# Editing a minibinder against a Bacteroidota tRNA-binding protein

An arginine projects from a loop of the target, a tRNA-binding protein from Bacteroidota, offering both a positive charge to pair with and a long side chain to lean against. We follow a 77-residue minibinder as it is edited at this site. Structures and outcomes alike come from computational prediction, and none is measured.

Target sequence: MNDIITFEDFTKIDLRVGTIIDVNEFPEARYPAYQLTIDFGVLGSRKSSAQITTLYKKEELLNKQIVAIINFPKKQIAKFMSECLVLGAVKGKDVMLLNPETKVANGSIVS

Starting binder: GEAEKRERLWDAMDDMTLEEMRALMQLALHSEDYFEDMKAYLRQVGREEVVAVMETLTPEQARKYVADFYEENGPLY

Computed backbone of the complex, before any changes:
């Protein structure tokens, strides 16, 4: 279990809801992954990579809402620039995406 | 060099589960006795090949390469 944090620590993390609007194969990745384009509303679109190919087909990801951290440094993976960190629950090699229980506006704050 | 040593450790870590990678990363970043704690954890979960490679590294190299592995190769970033 990780150490106890403060509320100030939590407030450093900018968590938002976005909607996946494009999904592409990512053959350059070290592990099987998709490239995602995610719409955060007025905050614009951002890309991310996600190792979610075992549980999700590309078509079922389109228009799915997700939760992401948007204030990490951008990460270069080959020619791809990852611009946010998508949240998921993990088991083995599998990742299960987290989403709002009810659809909300893109860019909505998660707190 | 450094890149070769890092890649050797990363190749040995390729078969680890996401839970194992996260646990190892937490030890690397937050354990006071991180080098021995990482090796003990890896033995507990049966990753002797990773331990063998890790023992060819300094504790600081092992810590950095493990932390970098999760950041560079983690599933969602």
């Amino acid at each position: 279990m990780n150490d106890i944090i403060t509320f100030e620590d939590f407030t450093k993390i900018d968590l938002r809801v976005g909607t996946i609007i494009d999904v592409n194969e990512f053959p350059e990745a070290r592990y099987p992954a998709y490239q995602l384009t995610i719409d955060f509303g007025v905050l614009g679109s951002r890309k991310s990579s996600a190792q979610i190919t075992t549980l999700y087909k590309k078509e079922e990801l389109l228009n799915k809402q997700i939760v992401a951290i948007i204030n990490f440094p951008k990460k270069q993976i080959a020619k791809f620039m990852s611009e946010c960190l998508v949240l998921g629950a993990v088991k083995g090699k599998d990742v299960m995406l987290l989403n709002p229980e009810t659809k909300v506006a893109n860019g909505s704050i998660v707190s | 060099g450094e890149a070769e040593k890092r890649e050797r450790l990363w190749d040995a870590m390729d078969d680890m589960t996401l839970e194992e990678m996260r646990a190892l990363m937490q030890l690397a970043l937050h354990s006071e006795d991180y080098f021995e704690d990482m090796k003990a954890y890896l033995r507990q979960v049966g990753r002797e090949e990773v331990v063998a490679v890790m023992e060819t590294l300094t504790p600081e190299q092992a810590r950095k390469y493990v932390a970098d592995f999760y950041e560079e190769n983690g599933p969602l970033y």

The arginine is target R30. At the start, E7, W10, D11 and D14 of binder helix 1 gather around it, and D14 also reaches target Y31. Binder residues 16 to 19 lie against target V90 to K93. Helix 5 passes target Y31 and leads into a tail, G74 to Y77, which forms backbone hydrogen bonds with target S49, Q51 and V86.

Each round edits the working design, meaning the best binder so far, and is judged against it.

## Round 1: Q26→N

Our model estimates that Q26→N leaves binding about the same. On helix 2, glutamine only grazes target N2, while the shorter asparagine hydrogen-bonds to it. Elsewhere, binder W10 loses a backbone hydrogen bond to target R30, so the changes may offset each other. The working design keeps Q26.

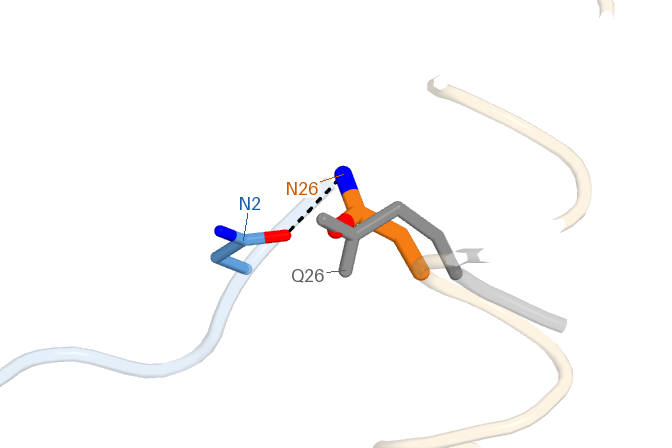
Q26→N beside target N2, with the old side chain in gray, the new one in orange and the target in blue. The close-ups each come from a single predicted structure, whose polar contacts are dashed; some don't hold up in repeat predictions, and the text doesn't count them.

## Round 2: D14→L, L18→I, E72→L, L76→I

Together, D14→L, L18→I, E72→L and L76→I are expected to impair binding. The variant cannot be placed reliably, so we reason from the old contacts. Leucine cannot reproduce D14's salt bridge to target R30, and isoleucine may fit poorly where L76 nestles among target A50, L87 and V95. No single edit can be blamed, and none is kept.

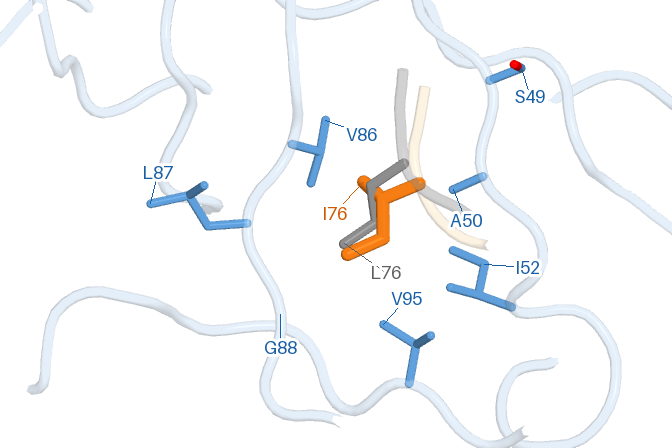
L76→I among target A50, V86, L87, G88 and V95.

## Round 3: P75→H, Y77→V

The predicted outcome of P75→H with Y77→V is a large loss of binding, with no dependable structure for the complex. In the working design, P75 rests on target Q51 and V95, and Y77 on target F72, K75 and L85. Losing both proline's rigidity and tyrosine's broad ring plausibly loosens the tail. Both edits are dropped.

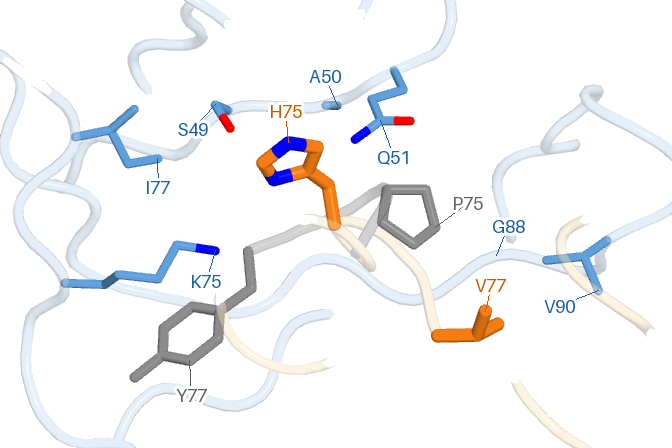
P75→H and Y77→V, overlaid on the earlier pose, near target S49, Q51, K75 and V90.

## Round 4: G74→H

Set against the working design, G74→H comes out ahead in predicted binding. Glycine, at the start of the tail, offers only a backbone hydrogen bond to target Q51. Histidine trades that for contact with target L85, and its ring may help by covering this nonpolar side chain.

Binder L76 also gains a backbone hydrogen bond to target S48 and contact with target L97, although some packing on target R30, Y31 and G88 is lost. H74 is carried forward.

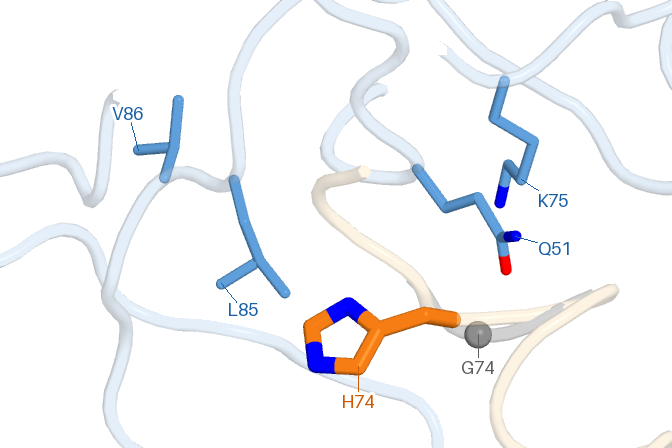
G74→H with target Q51, K75, L85 and V86.

## Round 5: N73→G

Bearing N73→G, the binder is expected to bind far less strongly, and its position becomes uncertain. N73 ends helix 5, touching target Y31 while its backbone bonds to target Q51. Glycine removes the side chain and adds flexibility, which may unsettle the junction between helix and tail. N73 stays.

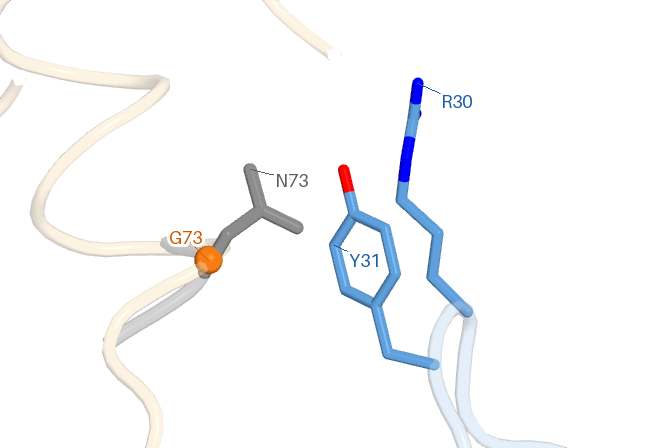
N73→G beside target R30 and Y31.

## Round 6: E7→F, T17→Y, F69→H

Our model estimates that E7→F, T17→Y and F69→H together boost binding. On helix 5, H69 hydrogen-bonds to target Y31, which a phenylalanine ring cannot do in the same way. Loop residue Y17 lies against target G92, as threonine does, while F7 gives up a salt bridge to target R30.

The new hydrogen bond is an attractive explanation, but the edits are not tested apart. All three enter the working design.

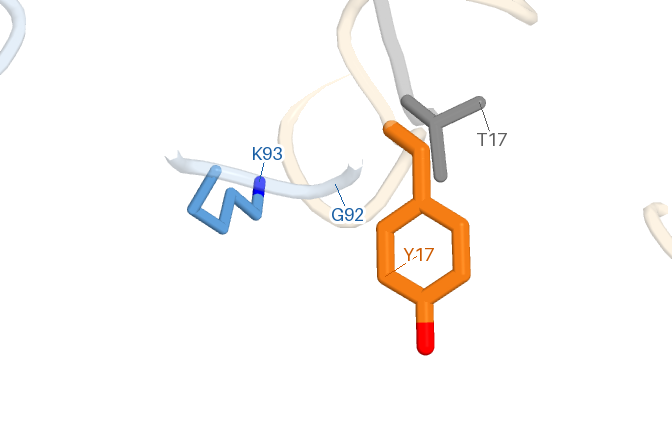
T17→Y next to target G92 and K93.

## Round 7: F7→E, L18→N, L42→A, A67→I

The combination of F7→E, L18→N, L42→A and A67→I is predicted to improve binding. E7 restores its salt bridge to target R30. At the start of helix 2, N18 loses leucine's contact with target K93 but stays against target V90 and adds a hydrogen bond to the backbone of target G92. An amide suits such exposed loop backbone.

Binder D14 and H69 also gain packing on target Y31, and binder N73 on target R30. Positions 42 and 67 make no lasting target contact. All four edits are kept, with their separate contributions unknown.

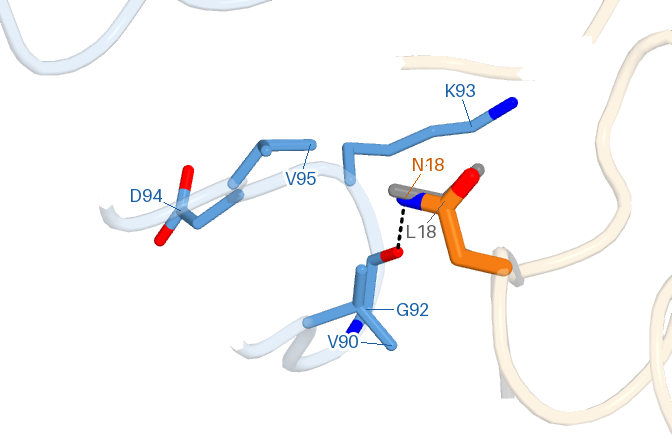
L18→N beside target V90, G92, K93 and V95.

## Round 8: D11→E, E19→M, Y77→F

The computed outcome of D11→E, E19→M and Y77→F is a large loss of binding. No trustworthy complex emerges, so the cause stays open. A longer acid could disturb D11's salt bridge to target R30. Methionine lacks the polar tip with which E19 bonds to the backbone of target G92, and phenylalanine lacks the hydroxyl that reaches the backbone of target P73. The set is discarded.

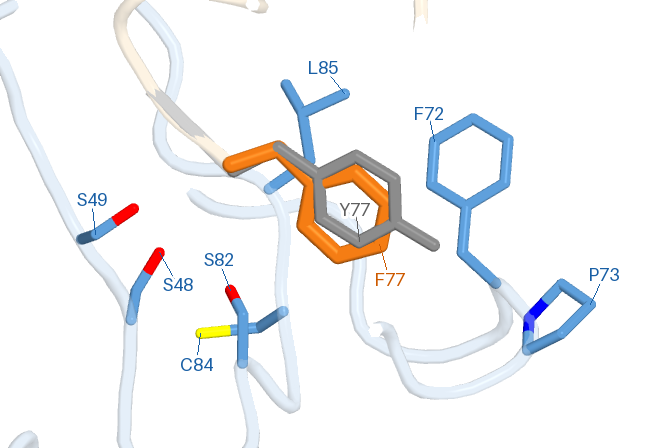
Y77→F among target S49, F72, P73 and L85.

## Round 9: W10→E, D14→I

The pair W10→E and D14→I falls far behind the working design in predicted binding. E10 replaces tryptophan's packing on target R30 with a salt bridge. However, I14 can neither pair with that arginine nor hydrogen-bond to target Y31, and binder E7 loses its salt bridge too. The placement of acids around the arginine seems to matter more than their mere presence. Neither edit is kept.

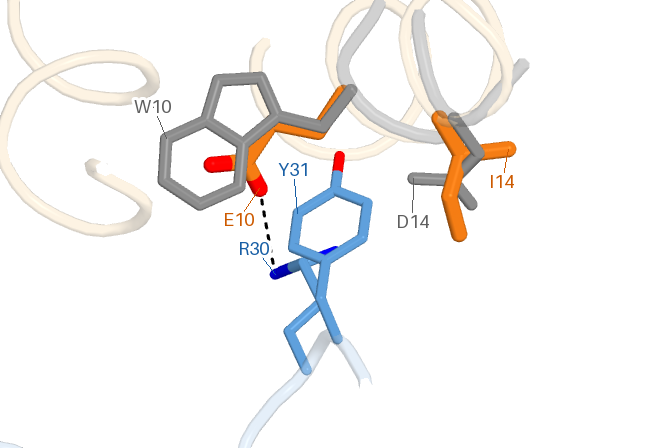
W10→E and D14→I around target R30 and Y31.

## Round 10: L76→V

With L76→V, the binder is predicted to bind less strongly. Valine preserves the tail's backbone bonds to target S48 and V86 and picks up target L85, but no longer reaches target L87 and G88. Leucine's extra length probably fills this hydrophobic recess better, and new contacts from binder E19 and P75 do not make up the difference. L76 stays.

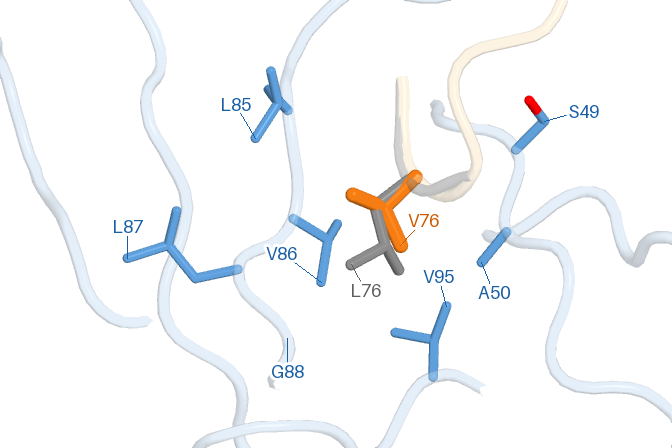
L76→V among target A50, L85, V86, L87, G88 and V95.

## Round 11: Q26→Y, Y77→F

Our model estimates that Q26→Y with Y77→F strengthens binding. Y26 reaches from helix 2 to lie on target N2 and hydrogen-bond to both the side chain and backbone of target D3. F77 loses hydrogen bonds to target P73 and K75, but keeps the ring's packing and extends it to target S82.

Both edits are carried forward, and either could drive the gain. Since Y77→F is tolerated here, the loss in round 8 more likely involves D11→E or E19→M.

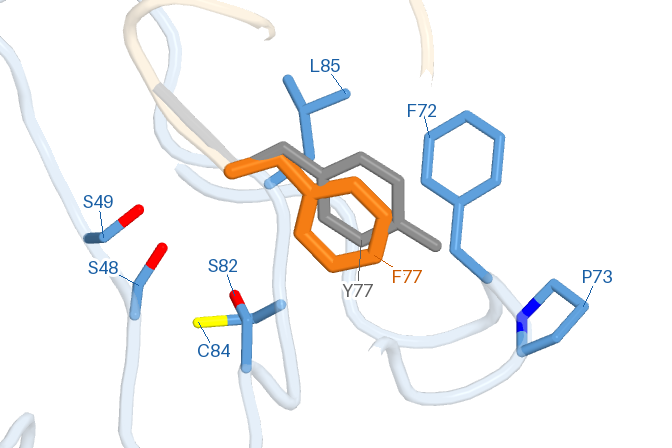
Y77→F with target S49, F72, S82, C84 and L85.

## Round 12: Y26→Q, H74→S, F77→Y

Taken together, Y26→Q, H74→S and F77→Y are predicted to impair binding severely. The reversions undo round 11, removing the hydrogen bonds to target D3. Serine at 74 resembles the original glycine, bonding through its backbone to target Q51 without resting on target L85. Binder L76 also loses its hold on target S48 and A50. The damage may be shared among the edits, and the working design is unchanged.

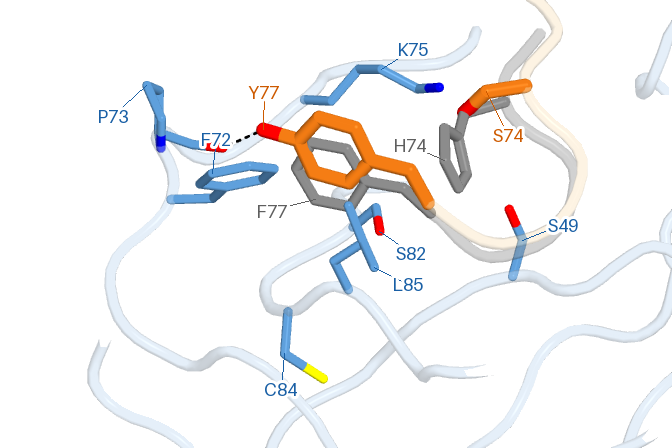
H74→S and F77→Y near target S49, F72, P73, K75 and L85.

## Round 13: E7→W, D11→R

The modelled outcome of E7→W with D11→R is a loss of binding. Both helix 1 positions give up salt bridges to target R30. W7 finds no stable partner, and R11 only brushes the target arginine, whose like charge presumably repels it. Packing by binder H69 and N73 on the same target loop disappears as well. The acids stay.

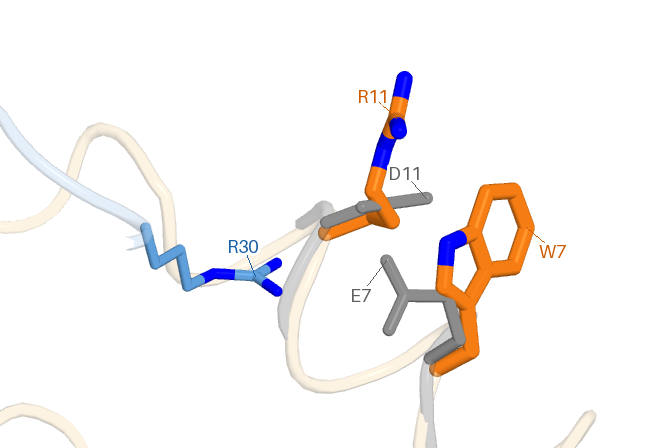
E7→W and D11→R beside target R30.

## Round 14: D14→P

In predicted binding, D14→P trails the working design by a wide margin. Aspartate links target R30 and Y31 through its side chain and target K93 through its backbone, and proline holds none of them. Lacking a backbone amide hydrogen, proline may also distort helix 1, so the loss could reflect shape as well as charge. D14 is retained.

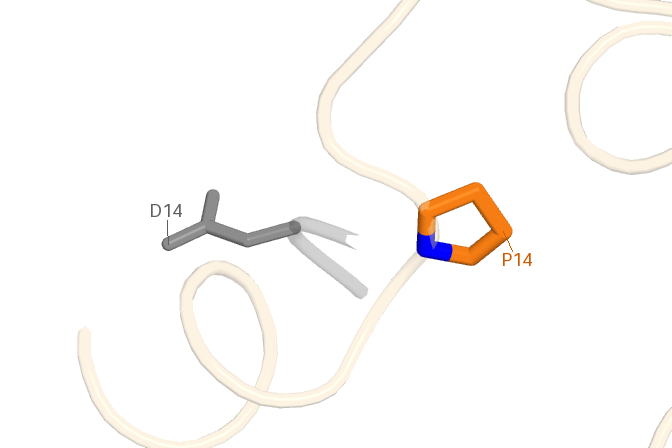
D14→P, with the old binder overlaid on the new pose and no target residue near enough to draw.

## Round 15: H74→W, P75→N

Carrying H74→W and P75→N, the binder is expected to bind much more weakly. Position 74 leaves target L85, and position 75 loses its backbone pairing with target Q51, so both make only glancing contacts. Binder L76 loses its backbone bond to target V86, as does binder E72 with target K75. The tail appears to slip out of place, and both edits are dropped.

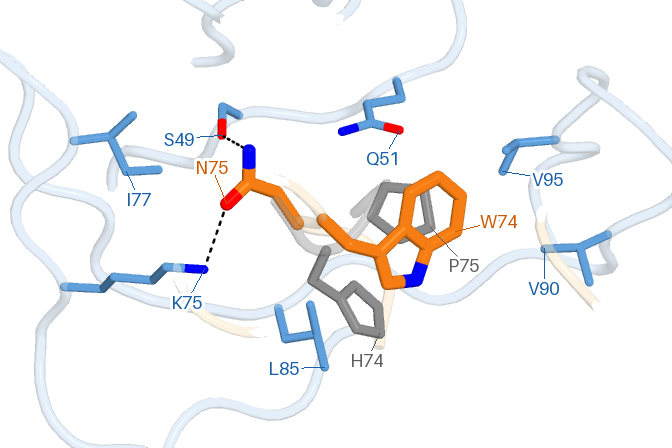
H74→W and P75→N near target S49, Q51, K75, L85 and V90.

## Round 16: N18→S, N73→Y

Our model estimates that N18→S with N73→Y sharply diminishes binding. The shorter serine keeps the backbone pairing with target G92 but loses asparagine's additional hydrogen bond there. Y73 has the same partners as N73, yet binder W10 comes away from target R30, perhaps through crowding. These modest changes do not fully explain so large a drop. Both asparagines stay.

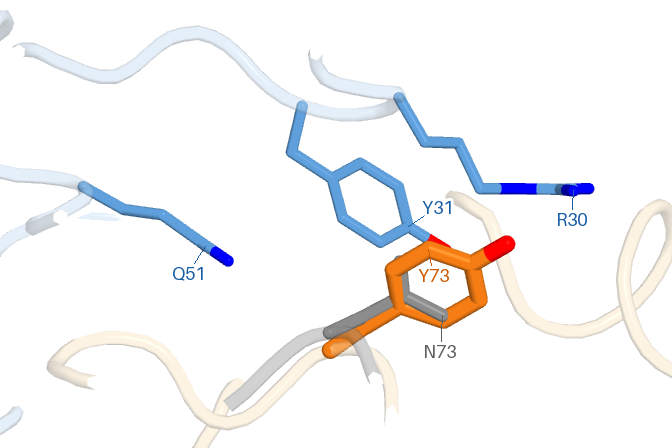
N73→Y with target R30, Y31 and Q51.

## Round 17: H74→W

On its own, H74→W is expected to weaken binding a great deal. Tryptophan still rests on target L85, and the only contact lost is the backbone bond from binder L76 to target S48. The larger ring may strain the tail's fit, though the contacts explain little. This edit could also account for much of the loss in round 15. H74 stays.

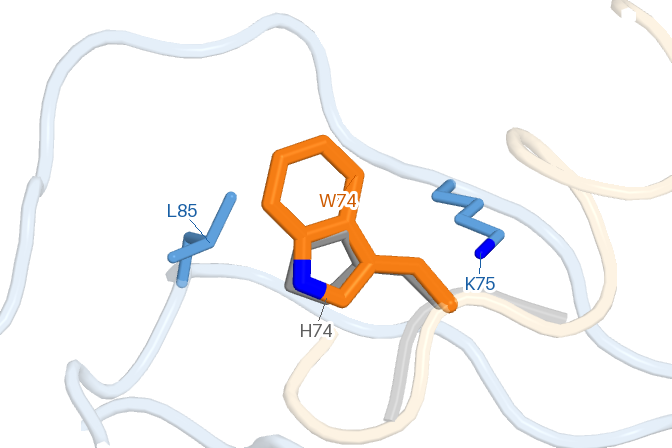
H74→W beside target K75 and L85.

## Round 18: D11→H, N18→M, P75→I, L76→Y

The predicted outcome of D11→H, N18→M, P75→I and L76→Y is a large loss of binding. H11 forfeits the salt bridge to target R30, while M18 swaps a hydrogen bond for packing on target Q51 and V95.

In the tail, I75 shifts to target Y31, and Y76 sits on target S49 and L85, possibly too large for leucine's recess. Backbone pairing with target S49, Q51 and V86 disappears, which makes the tail edits plausible but unproven causes. None of the four is kept.

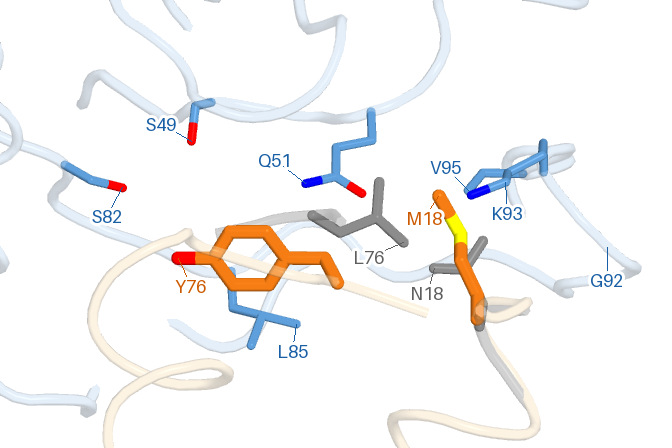
L76→Y and N18→M with target S49, Q51, L85, G92 and V95.

## The resulting design

The best design is the one from round 11, whose predicted binding is far better than the starting binder's and whose interface is modelled with confidence. It carries T17→Y, L18→N, Q26→Y, L42→A, A67→I, F69→H, G74→H and Y77→F.

Final binder: GEAEKRERLWDAMDDMYNEEMRALMYLALHSEDYFEDMKAYARQVGREEVVAVMETLTPEQARKYVIDHYEENHPLF

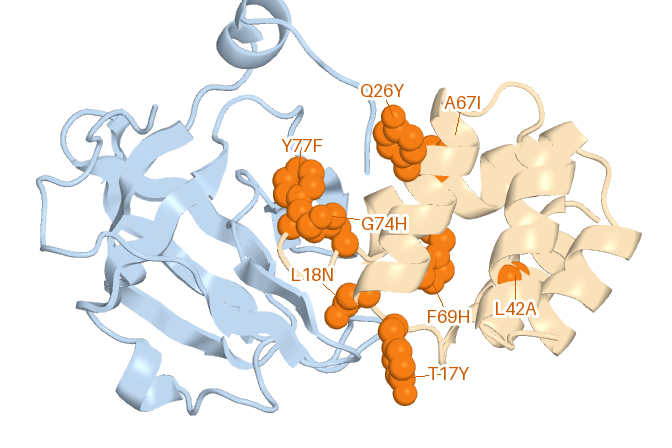
The final complex, with the target in pale blue, the binder in pale orange and side chains that differ from the start as orange spheres.

## What this target wants from a binder

The predictions favor a tail whose backbone pairs with target S49, Q51 and V86 and whose side chains are closely sized. Single edits support histidine at 74 over glycine or tryptophan, leucine at 76 over valine, and asparagine over glycine at 73. Combined edits suggest keeping proline at 75 and an aromatic ring at 77.

Around target R30 and Y31, they favor acids at binder positions 7, 11 and 14, accompanied by W10 and a hydrogen-bonding ring at 69. At the edges, the preferred design reaches target G92 with N18 and E19, and target D3 with Y26. Most of this evidence comes from grouped edits.

The changes to avoid are those that strip acids from around target R30, put proline at 14 or glycine at 73, or underfill or crowd the site occupied by the tail.